Student: One tryptophan stands out in the target's binding site, beside an asparagine and a tyrosine. The target is a VOC family protein from the Bacteroidota/Chlorobiota group, and the binder is a nanobody. Here are the starting sequences, numbered sequentially along each chain.
Target: MAKVVHFEIPAEDPKRAVEFFSTVFGWKFNRWGENNDYYLTESGPKEEPGIEGAIMKWNHPDQPIVNTIQVEDIESTLKLIEENGGEIVVPLQTIPGVGKHCYFKDPSGFLHGAMEPEME
Starting nanobody: QVQLVESGGGLVQPGRSLRLSCAASGYTYFFLYMAWYRQAPGKQRELVASIINNIFITYADSVKGRFTISRDNGKNTVYLQMNSLKPEDTAVYYCNVDDKKYWGQGTQVTVSS

A model of the two together, with the target as the first chain:
């Protein structure tokens, strides 16, 4: 089964956006890495329904919110994406401690992430 | 229409530095993936460095610790700071966005005595 497991909210000012979601929704945040404008959400206990995501510094005002779908076999999934009208726009990257990740456009042109978590 | 313009190449002595720039225009959508590749004569084009979302940075083993990739979101520009240059770094350097989709024309870097 493949589910959305992560979301990325772009922001011009990530700290201002962190403040907004903290104030309005009570979200907590942990910065990912020392030099990154990438703030991981902590919005509830792991056992409760919902997903976690991130707020991040945008590269452009038109950068969209992106959902990331977790899959069992990312290399097979990349093949299926391309065979079914999708386009890989960021090649598969291995992120230590996280897994393998890419970004793709669906046939309608919308941006998504796909990932395979590290085995543990 | 997307246009990528590289600059900053040149002829330098070993041990010196160069800073390459790649300015992107004609594309109002953000660039998630920006990369530098290089191609030496008679060799295949190889990845030098990539940056995803200003966060995930990858370097070829041959340049780790010497080269630094960065980007300026306000200018749609990606940079490659190349320190401690070696003759082996001699190549045409190409800017790439959107995983091999858009390429610049390249800028020559020559490192020789």
How does the nanobody meet that tryptophan, W32?

Tutor: Through CDR2: the binder's I55 rests against the target's W32, N36 and Y38. Next to it, binder N53 hydrogen-bonds with the target's N59, Q63 and Y103, and F56 covers I95. CDR1 lies over the loop from H60 to P64 and reaches V90 and L111. In CDR3, binder D99 pairs backbone to backbone with the target's V89, while K101 forms a salt bridge with E87. All of this, contacts and outcomes alike, comes from a structure prediction model: reasonable guesses, not measurements.

Student: Trial 1 makes two changes in CDR1, F30Y and Y33F. What happens?

Tutor: Together they are predicted to be tolerated, scoring level with the reference, which stays as it was. F30 touches the target's H60, Q63, P64 and L111; Y30 keeps Q63 and P64 but trades the other two for D62. F33 still covers V90 and P91, as Y33 does. My inference is that two aromatic-for-aromatic swaps alter the surface too little to matter much.

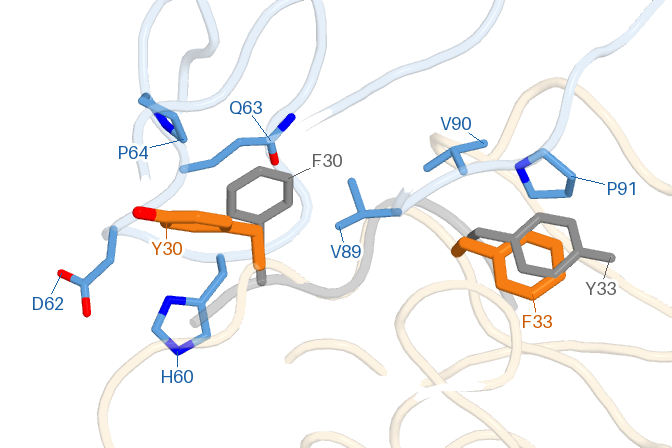
F30Y and Y33F, old side chains gray and new ones orange, near the target's H60, D62, Q63, P64, V89, V90 and P91 in blue. Throughout, dashed lines are the polar contacts of just the one model drawn; only those that persist from model to model count as bonds in the text.

Student: Trial 2 pairs L32K in CDR1 with D99V in CDR3. Does that help?

Tutor: No, the pair scores far below the reference, so neither change is kept. L32 rests on the target's V90, Y103 and L111, and D99 holds the backbone pairing with V89. With both replaced, the model no longer settles on a docked arrangement. A charged lysine plausibly suits that greasy patch poorly, but the trial can't divide the blame.

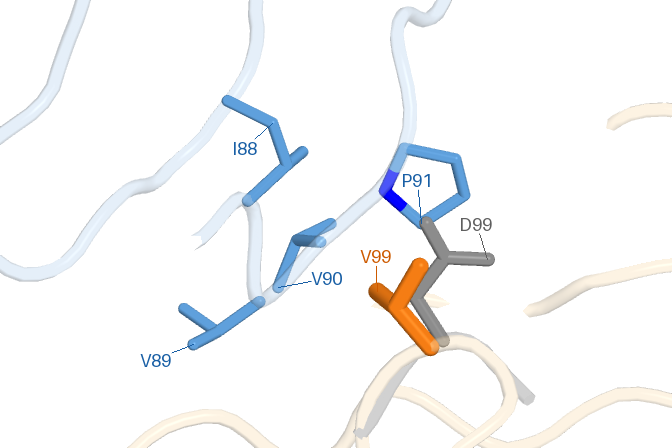
D99V beside the target's I88, V89, V90 and P91.

Student: Trial 3 combines T58N in CDR2 with D98E in CDR3. Better or worse?

Tutor: The calculation favors this pair, and both changes join the reference. N58 keeps the hydrogen bond that T58 makes with the target's Q93. D98 hardly meets the target, whereas E98 rests on V89 and forms a salt bridge with K105, despite sitting near the like-charged E87. The new charge pairing is a likely contributor, though nothing here isolates it.

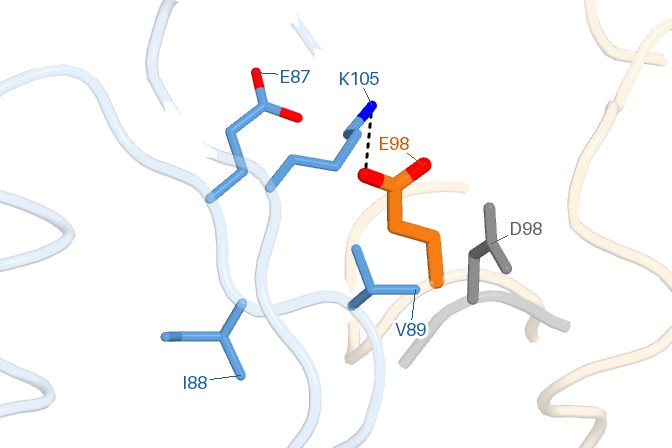
D98E beside the target's E87, I88, V89 and K105.

Student: Trial 4 returns to CDR1 with F30Y and L32H. Is F30Y any different in this company?

Tutor: This time the combination is predicted to be advantageous, and Y30 and H32 are carried forward. In the current reference F30 has no lasting contact; Y30 spreads over the target's H60, D62, Q63, P64 and L111. H32 gives up L32's contacts with V90 and L111 but gains a hydrogen bond with Q63 and touches Y103. Polar groups probably suit this mixed loop, but the two changes share the credit.

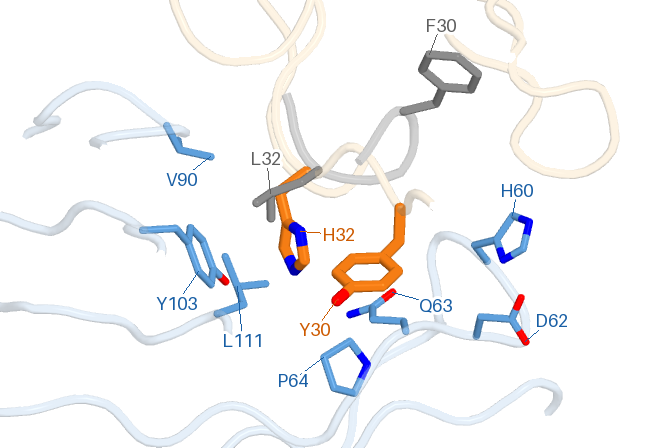
L32H and F30Y near the target's H60, D62, Q63, P64, V90, Y103 and L111.

Student: Trial 5 tries Y29T and Y30F, also in CDR1. How do they fare?

Tutor: They score below the reference, which is unchanged. Y29 makes no steady contact, and T29 only grazes the target's K105. F30 keeps H60, Q63 and P64 but loses D62 and L111, and framework N73 lets go of N59. Losing tyrosine's polar hydroxyl may hurt near D62, though Y29T could also play a part.

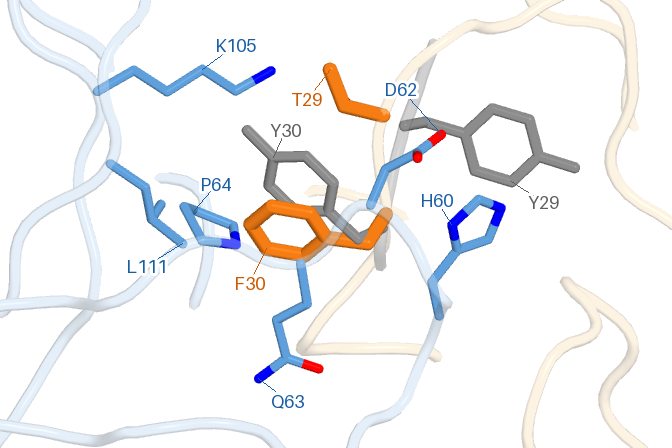
Y30F and Y29T near the target's H60, D62, Q63, P64, K105 and L111.

Student: Trial 6 is a single change in CDR3, D99K. What does the model make of it?

Tutor: It is predicted to be badly damaging, and the reference keeps D99. That residue pairs with V89 through its backbone and rests on V89 and P91; with K99 the docked arrangement is lost. Since nothing else changes, the loss belongs to this position. Any residue has a backbone, so the pairing alone doesn't explain it; perhaps the loop needs a short, acidic side chain here.

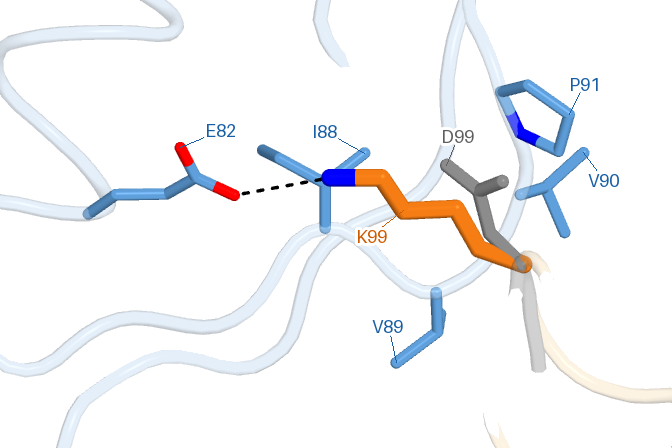
D99K beside the target's E82, I88, V89, V90 and P91.

Student: Trial 7 alters CDR2 twice, with N53P and I55S. And the result?

Tutor: Strongly disfavored by the calculation; the reference stands. N53 hydrogen-bonds with the target's N59 and Y103 and touches M56, while I55 rests on N36 and Y38. Neither replacement yields a dependable pose. Proline's side chain can't hydrogen-bond and serine offers little greasy surface, so either change could be responsible.

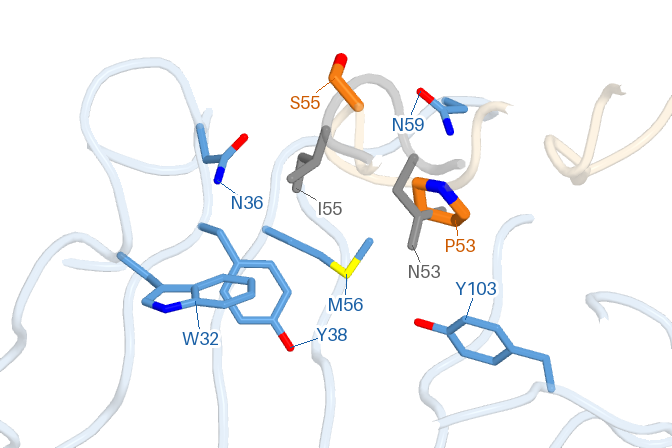
N53P and I55S near the target's W32, N36, Y38, M56, N59 and Y103.

Student: Trial 8 puts Y30L in CDR1 and F56W in CDR2. Does either larger or greasier side chain pay off?

Tutor: Not as a pair: they score below the reference and are dropped. Y30's broad contact with the loop from H60 to P64 and with L111 shrinks to L30 brushing K105. W56 keeps F56's contacts with W32 and I95 but loses Q93. The lost CDR1 surface looks like the larger cost, though the changes aren't tested apart.

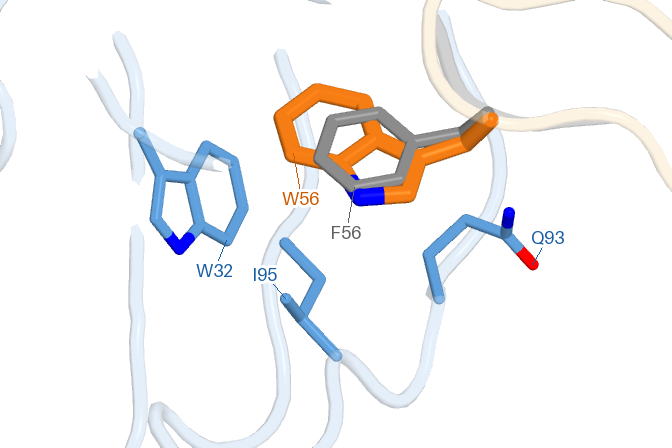
F56W beside the target's W32, Q93 and I95.

Student: Trial 9 joins Y30W in CDR1 with D99G in CDR3. What then?

Tutor: The pair falls far below the reference, which remains in place. Y30's contacts with the target loop and D99's hold on V89 and P91 both vanish, as no confident docking emerges. Glycine has no side chain to rest on the target, and D99K alone already does great harm at that position. W30 therefore can't be judged from this trial.

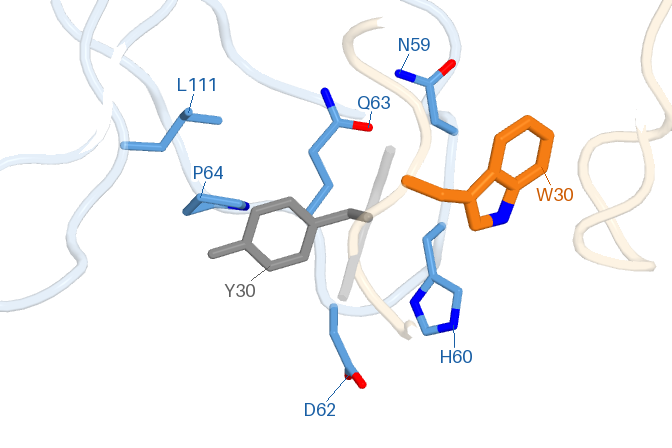
Y30W, laid onto the earlier design's pose, near the target's N59, H60, D62, Q63, P64 and L111.

Student: Trial 10 makes Y27G in CDR1 and F56I in CDR2. Where does that land?

Tutor: Above the reference, so G27 and I56 both stay. Position 27 has no steady target contact before or after. I56 gives up F56's contacts with W32 and Q93 but keeps I95, while neighboring I55 now reaches W32. Framework N73 swaps its hydrogen bond with N59 for one to the backbone of W58. A smaller I56 may leave W32 to I55, but Y27G can't be ruled out as a contributor.

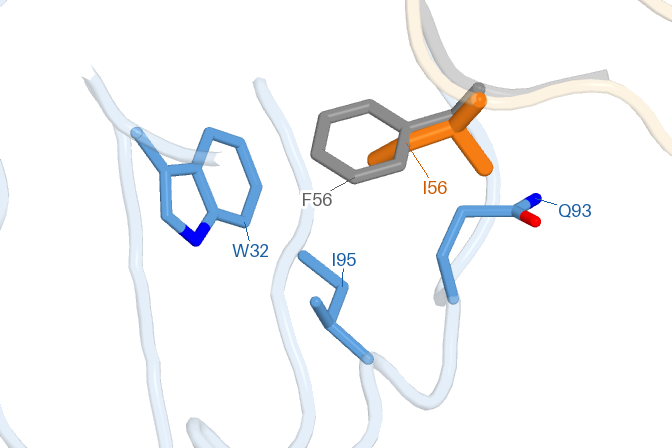
F56I beside the target's W32, Q93 and I95.

Student: Trial 11 tests N53S in CDR2 and K101L in CDR3. Are they tolerated?

Tutor: Far from it: the prediction drops steeply, and the reference is unchanged. N53 bonds with the target's N59 and Y103, and K101 forms the salt bridge with E87. With S53 and L101 the model finds no reliable pose. Leucine has no charge to offer E87, a plausible cause, but the share due to N53S stays unknown.

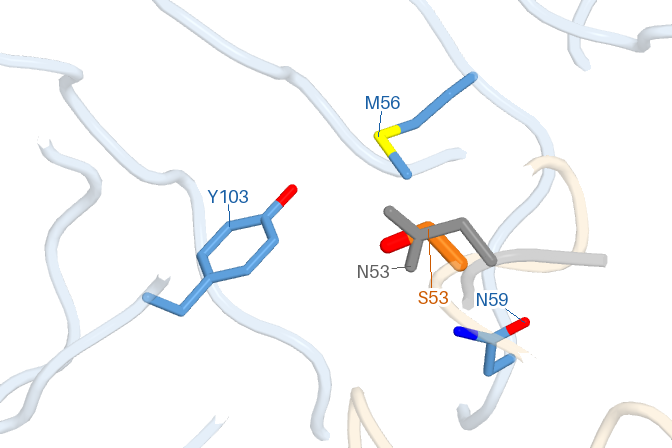
N53S beside the target's M56, N59 and Y103.

Student: Trial 12 changes only CDR1, with Y30I. How does it compare?

Tutor: It scores above the reference, and I30 is carried forward. Y30 currently touches the target's D62, Q63 and P64; I30 turns to V89 and L111 instead, and neighboring F31 takes up D62 and Q63. The likely reason is greasy isoleucine meeting greasy V89 and L111. L30 fared poorly earlier, but alongside F56W and without these contacts.

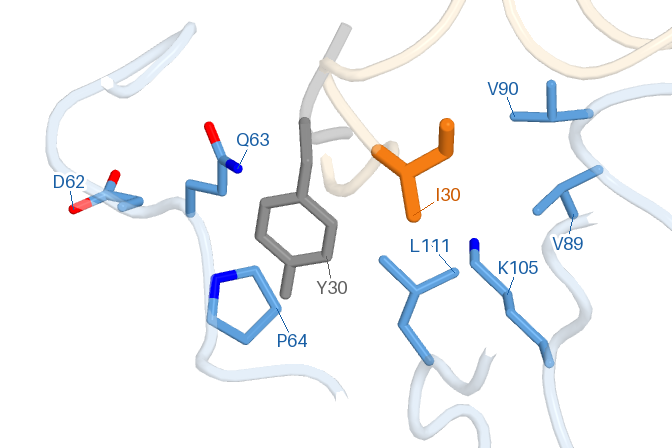
Y30I near the target's D62, Q63, P64, V89, V90, K105 and L111.

Student: Trial 13 is another lone change, I55M in CDR2, facing W32. Does methionine do the same job?

Tutor: Not according to the calculation, which disfavors it heavily; I55 stays. Yet M55 touches the same three target residues as I55: W32, N36 and Y38. The contacts don't explain the drop. Methionine's longer, more flexible side chain may fit less well, but that is only a guess.

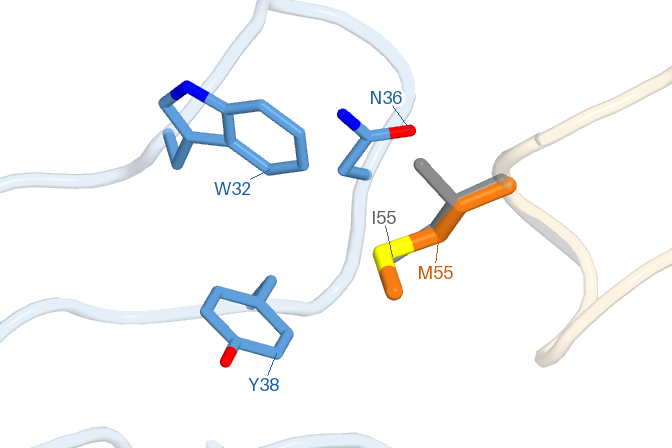
I55M beside the target's W32, N36 and Y38.

Student: Trial 14 changes CDR3 twice, D99Y and K101R. What is the outcome?

Tutor: The pair is predicted to be damaging, though less drastically than D99K, and the reference holds. Y99 keeps the backbone pairing with V89 and the contact with P91, and R101 keeps the salt bridge with E87 while still sitting near like-charged K105. The listed contacts therefore don't account for the loss, and neither change can be singled out.

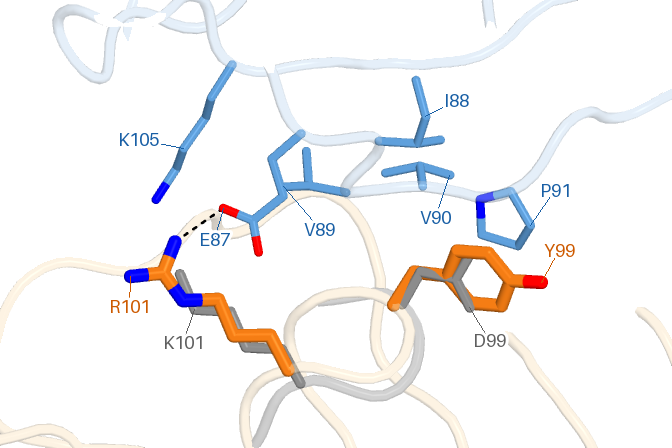
D99Y and K101R near the target's E87, I88, V89, V90, P91 and K105.

Student: Trial 15 applies I30F in CDR1 and N58T in CDR2. Do these residues do well in the present design?

Tutor: They score far below the reference, so I30 and N58 remain. F30 leaves V89 and spreads over H60, D62, Q63, P64 and L111, while F31 loses its hold on H60, D62 and Q63. T58 only skims Q93, where N58 hydrogen-bonds. F30 may be displacing F31 from the loop, but the lost bond at position 58 is an equally open explanation.

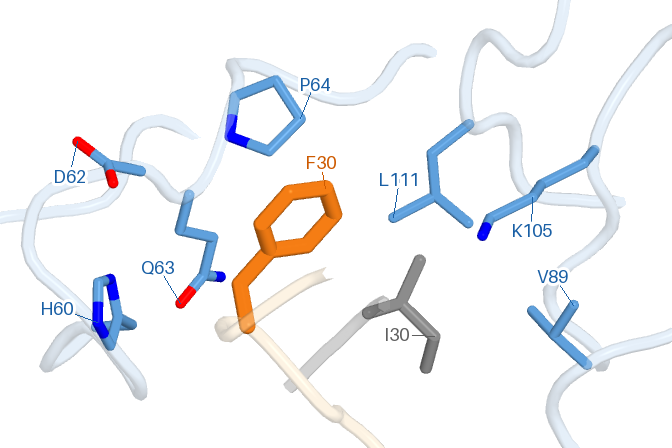
I30F near the target's H60, D62, Q63, P64, V89, K105 and L111.

Student: Trial 16 takes F31I in CDR1 with N58Y in CDR2. Any gain?

Tutor: None; the pair is predicted to be severely damaging, and the reference is kept. F31 covers the target's H60, D62 and Q63, whereas I31 just grazes N59. N58's hydrogen bond with Q93 also goes, leaving Y58 without a steady contact. Isoleucine lacks the flat aromatic face that F31 offers the loop, a likely but unisolated cause.

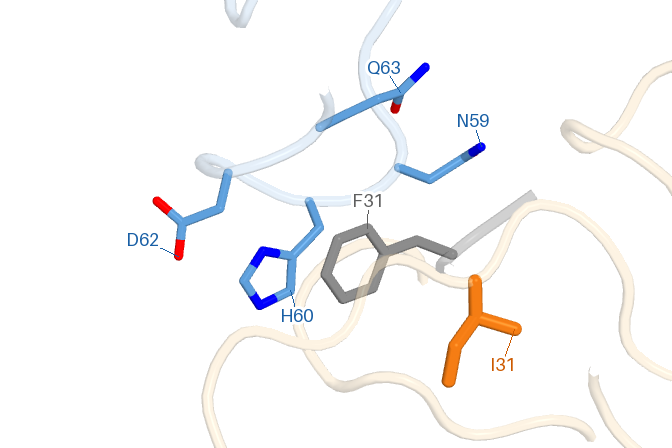
F31I near the target's N59, H60, D62 and Q63.

Student: Trial 17 sets N53P in CDR2 beside D99L in CDR3. What does the model say?

Tutor: It puts the pair far below the reference, which doesn't move. N53's hydrogen bonds with N59 and Y103 and D99's pairing with V89 all disappear along with any settled pose. Leucine is neither short nor acidic, which fits the idea from D99K, but proline at 53 may do harm as well.

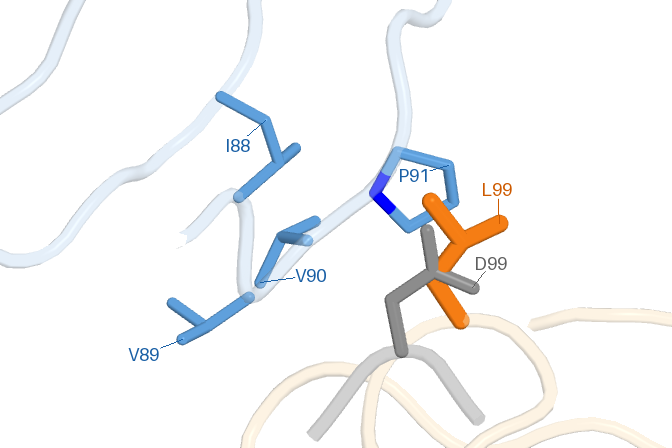
D99L beside the target's I88, V89, V90 and P91.

Student: Trial 18 keeps the negative charge in CDR3 with D99E and adds N58S in CDR2. Is the charge enough?

Tutor: Apparently not: the pair is strongly disfavored, and the reference stays put. E99 still touches P91 but loses the backbone pairing with V89. S58 barely meets Q93, and I30 drops V89 and L111. The extra length of glutamate may disturb the loop, though N58S confuses the verdict.

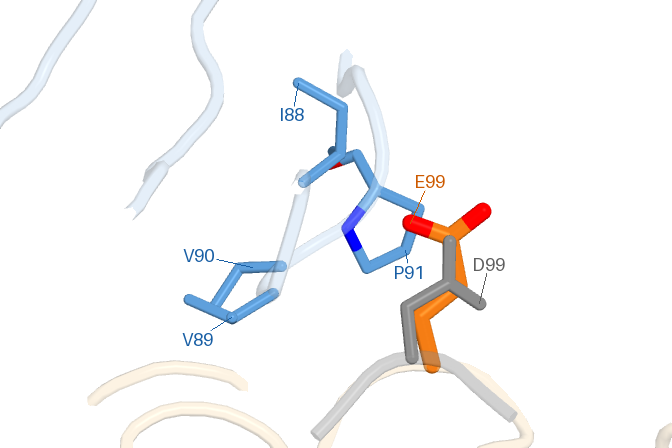
D99E beside the target's I88, V89, V90 and P91.

Student: Trial 19 swaps H32Y in CDR1 and E98D in CDR3. How does it score?

Tutor: Far below the reference, so H32 and E98 stay. Y32 reproduces H32's contacts, including the hydrogen bond with Q63. D98 still touches V89 but loses the salt bridge with K105, and I30 shifts from V89 and L111 to H60, D62 and Q63. Aspartate's shorter side chain may not reach K105, yet H32Y can't be cleared.

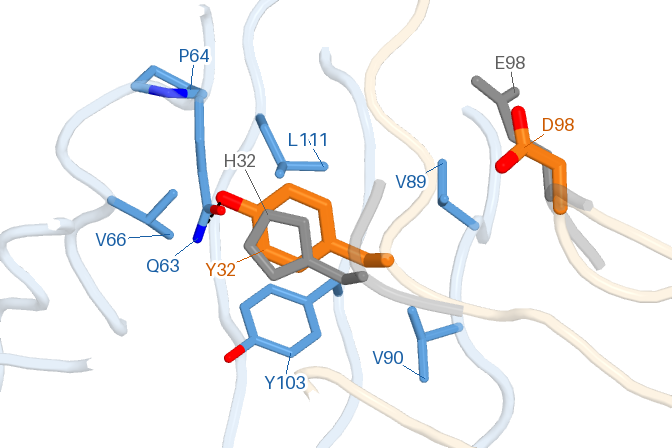
H32Y and E98D near the target's Q63, P64, V66, V89, V90, Y103 and L111.

Student: Which design ends up on top, and what sets it apart from the start?

Tutor: The one reached with Y30I. It carries Y27G, F30I, L32H, F56I, T58N and D98E, and is predicted to be far better than the starting design.
Final nanobody: QVQLVESGGGLVQPGRSLRLSCAASGGTYIFHYMAWYRQAPGKQRELVASIINNIIINYADSVKGRFTISRDNGKNTVYLQMNSLKPEDTAVYYCNVEDKKYWGQGTQVTVSS

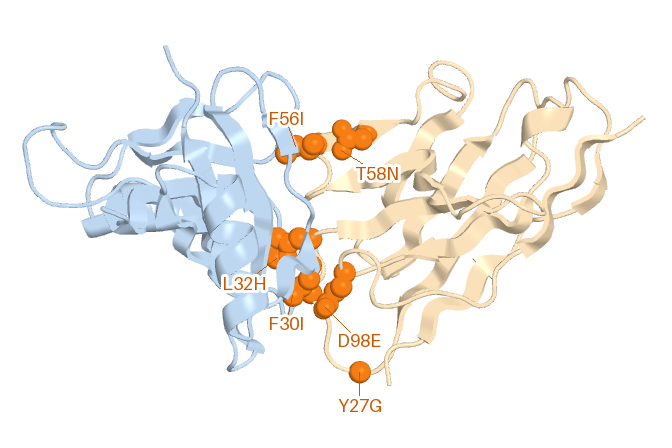
The whole final complex, target pale blue and binder pale orange, with the side chains that differ from the start as orange spheres.

Student: So what does this target want from a binder?

Tutor: The predictions favor a different chemistry for each part of the site.

Against the target's V89 to P91 strand, keep D99. Every replacement tried scores worse, and D99K does so alone; a short acid seems to matter, for reasons the contacts don't fully show. On either side of it, opposite charges are favored: K101 facing E87, and E98 reaching K105. The evidence for both comes from paired changes.

Around W32, N36 and Y38, the predictions favor isoleucine at 55, and even methionine is heavily penalized. Isoleucine at 56 suits I95, though it arrived together with Y27G.

For hydrogen bonds, asparagine is the safe choice at 53, facing N59 and Y103, and at 58, facing Q93. Their replacements all came with other changes, so those lessons are softer.

In CDR1, favor an aromatic at 31 over the H60 to Q63 loop, a histidine at 32 near Q63 and Y103, and an isoleucine at 30 against V89 and L111. Only the last was tested alone, and position 30 depends on its surroundings: tyrosine served well there until isoleucine surpassed it.

Avoid altering D99 or I55, losing the charge pairs, or trusting contacts alone: I55M keeps every one of its contacts and still scores far below.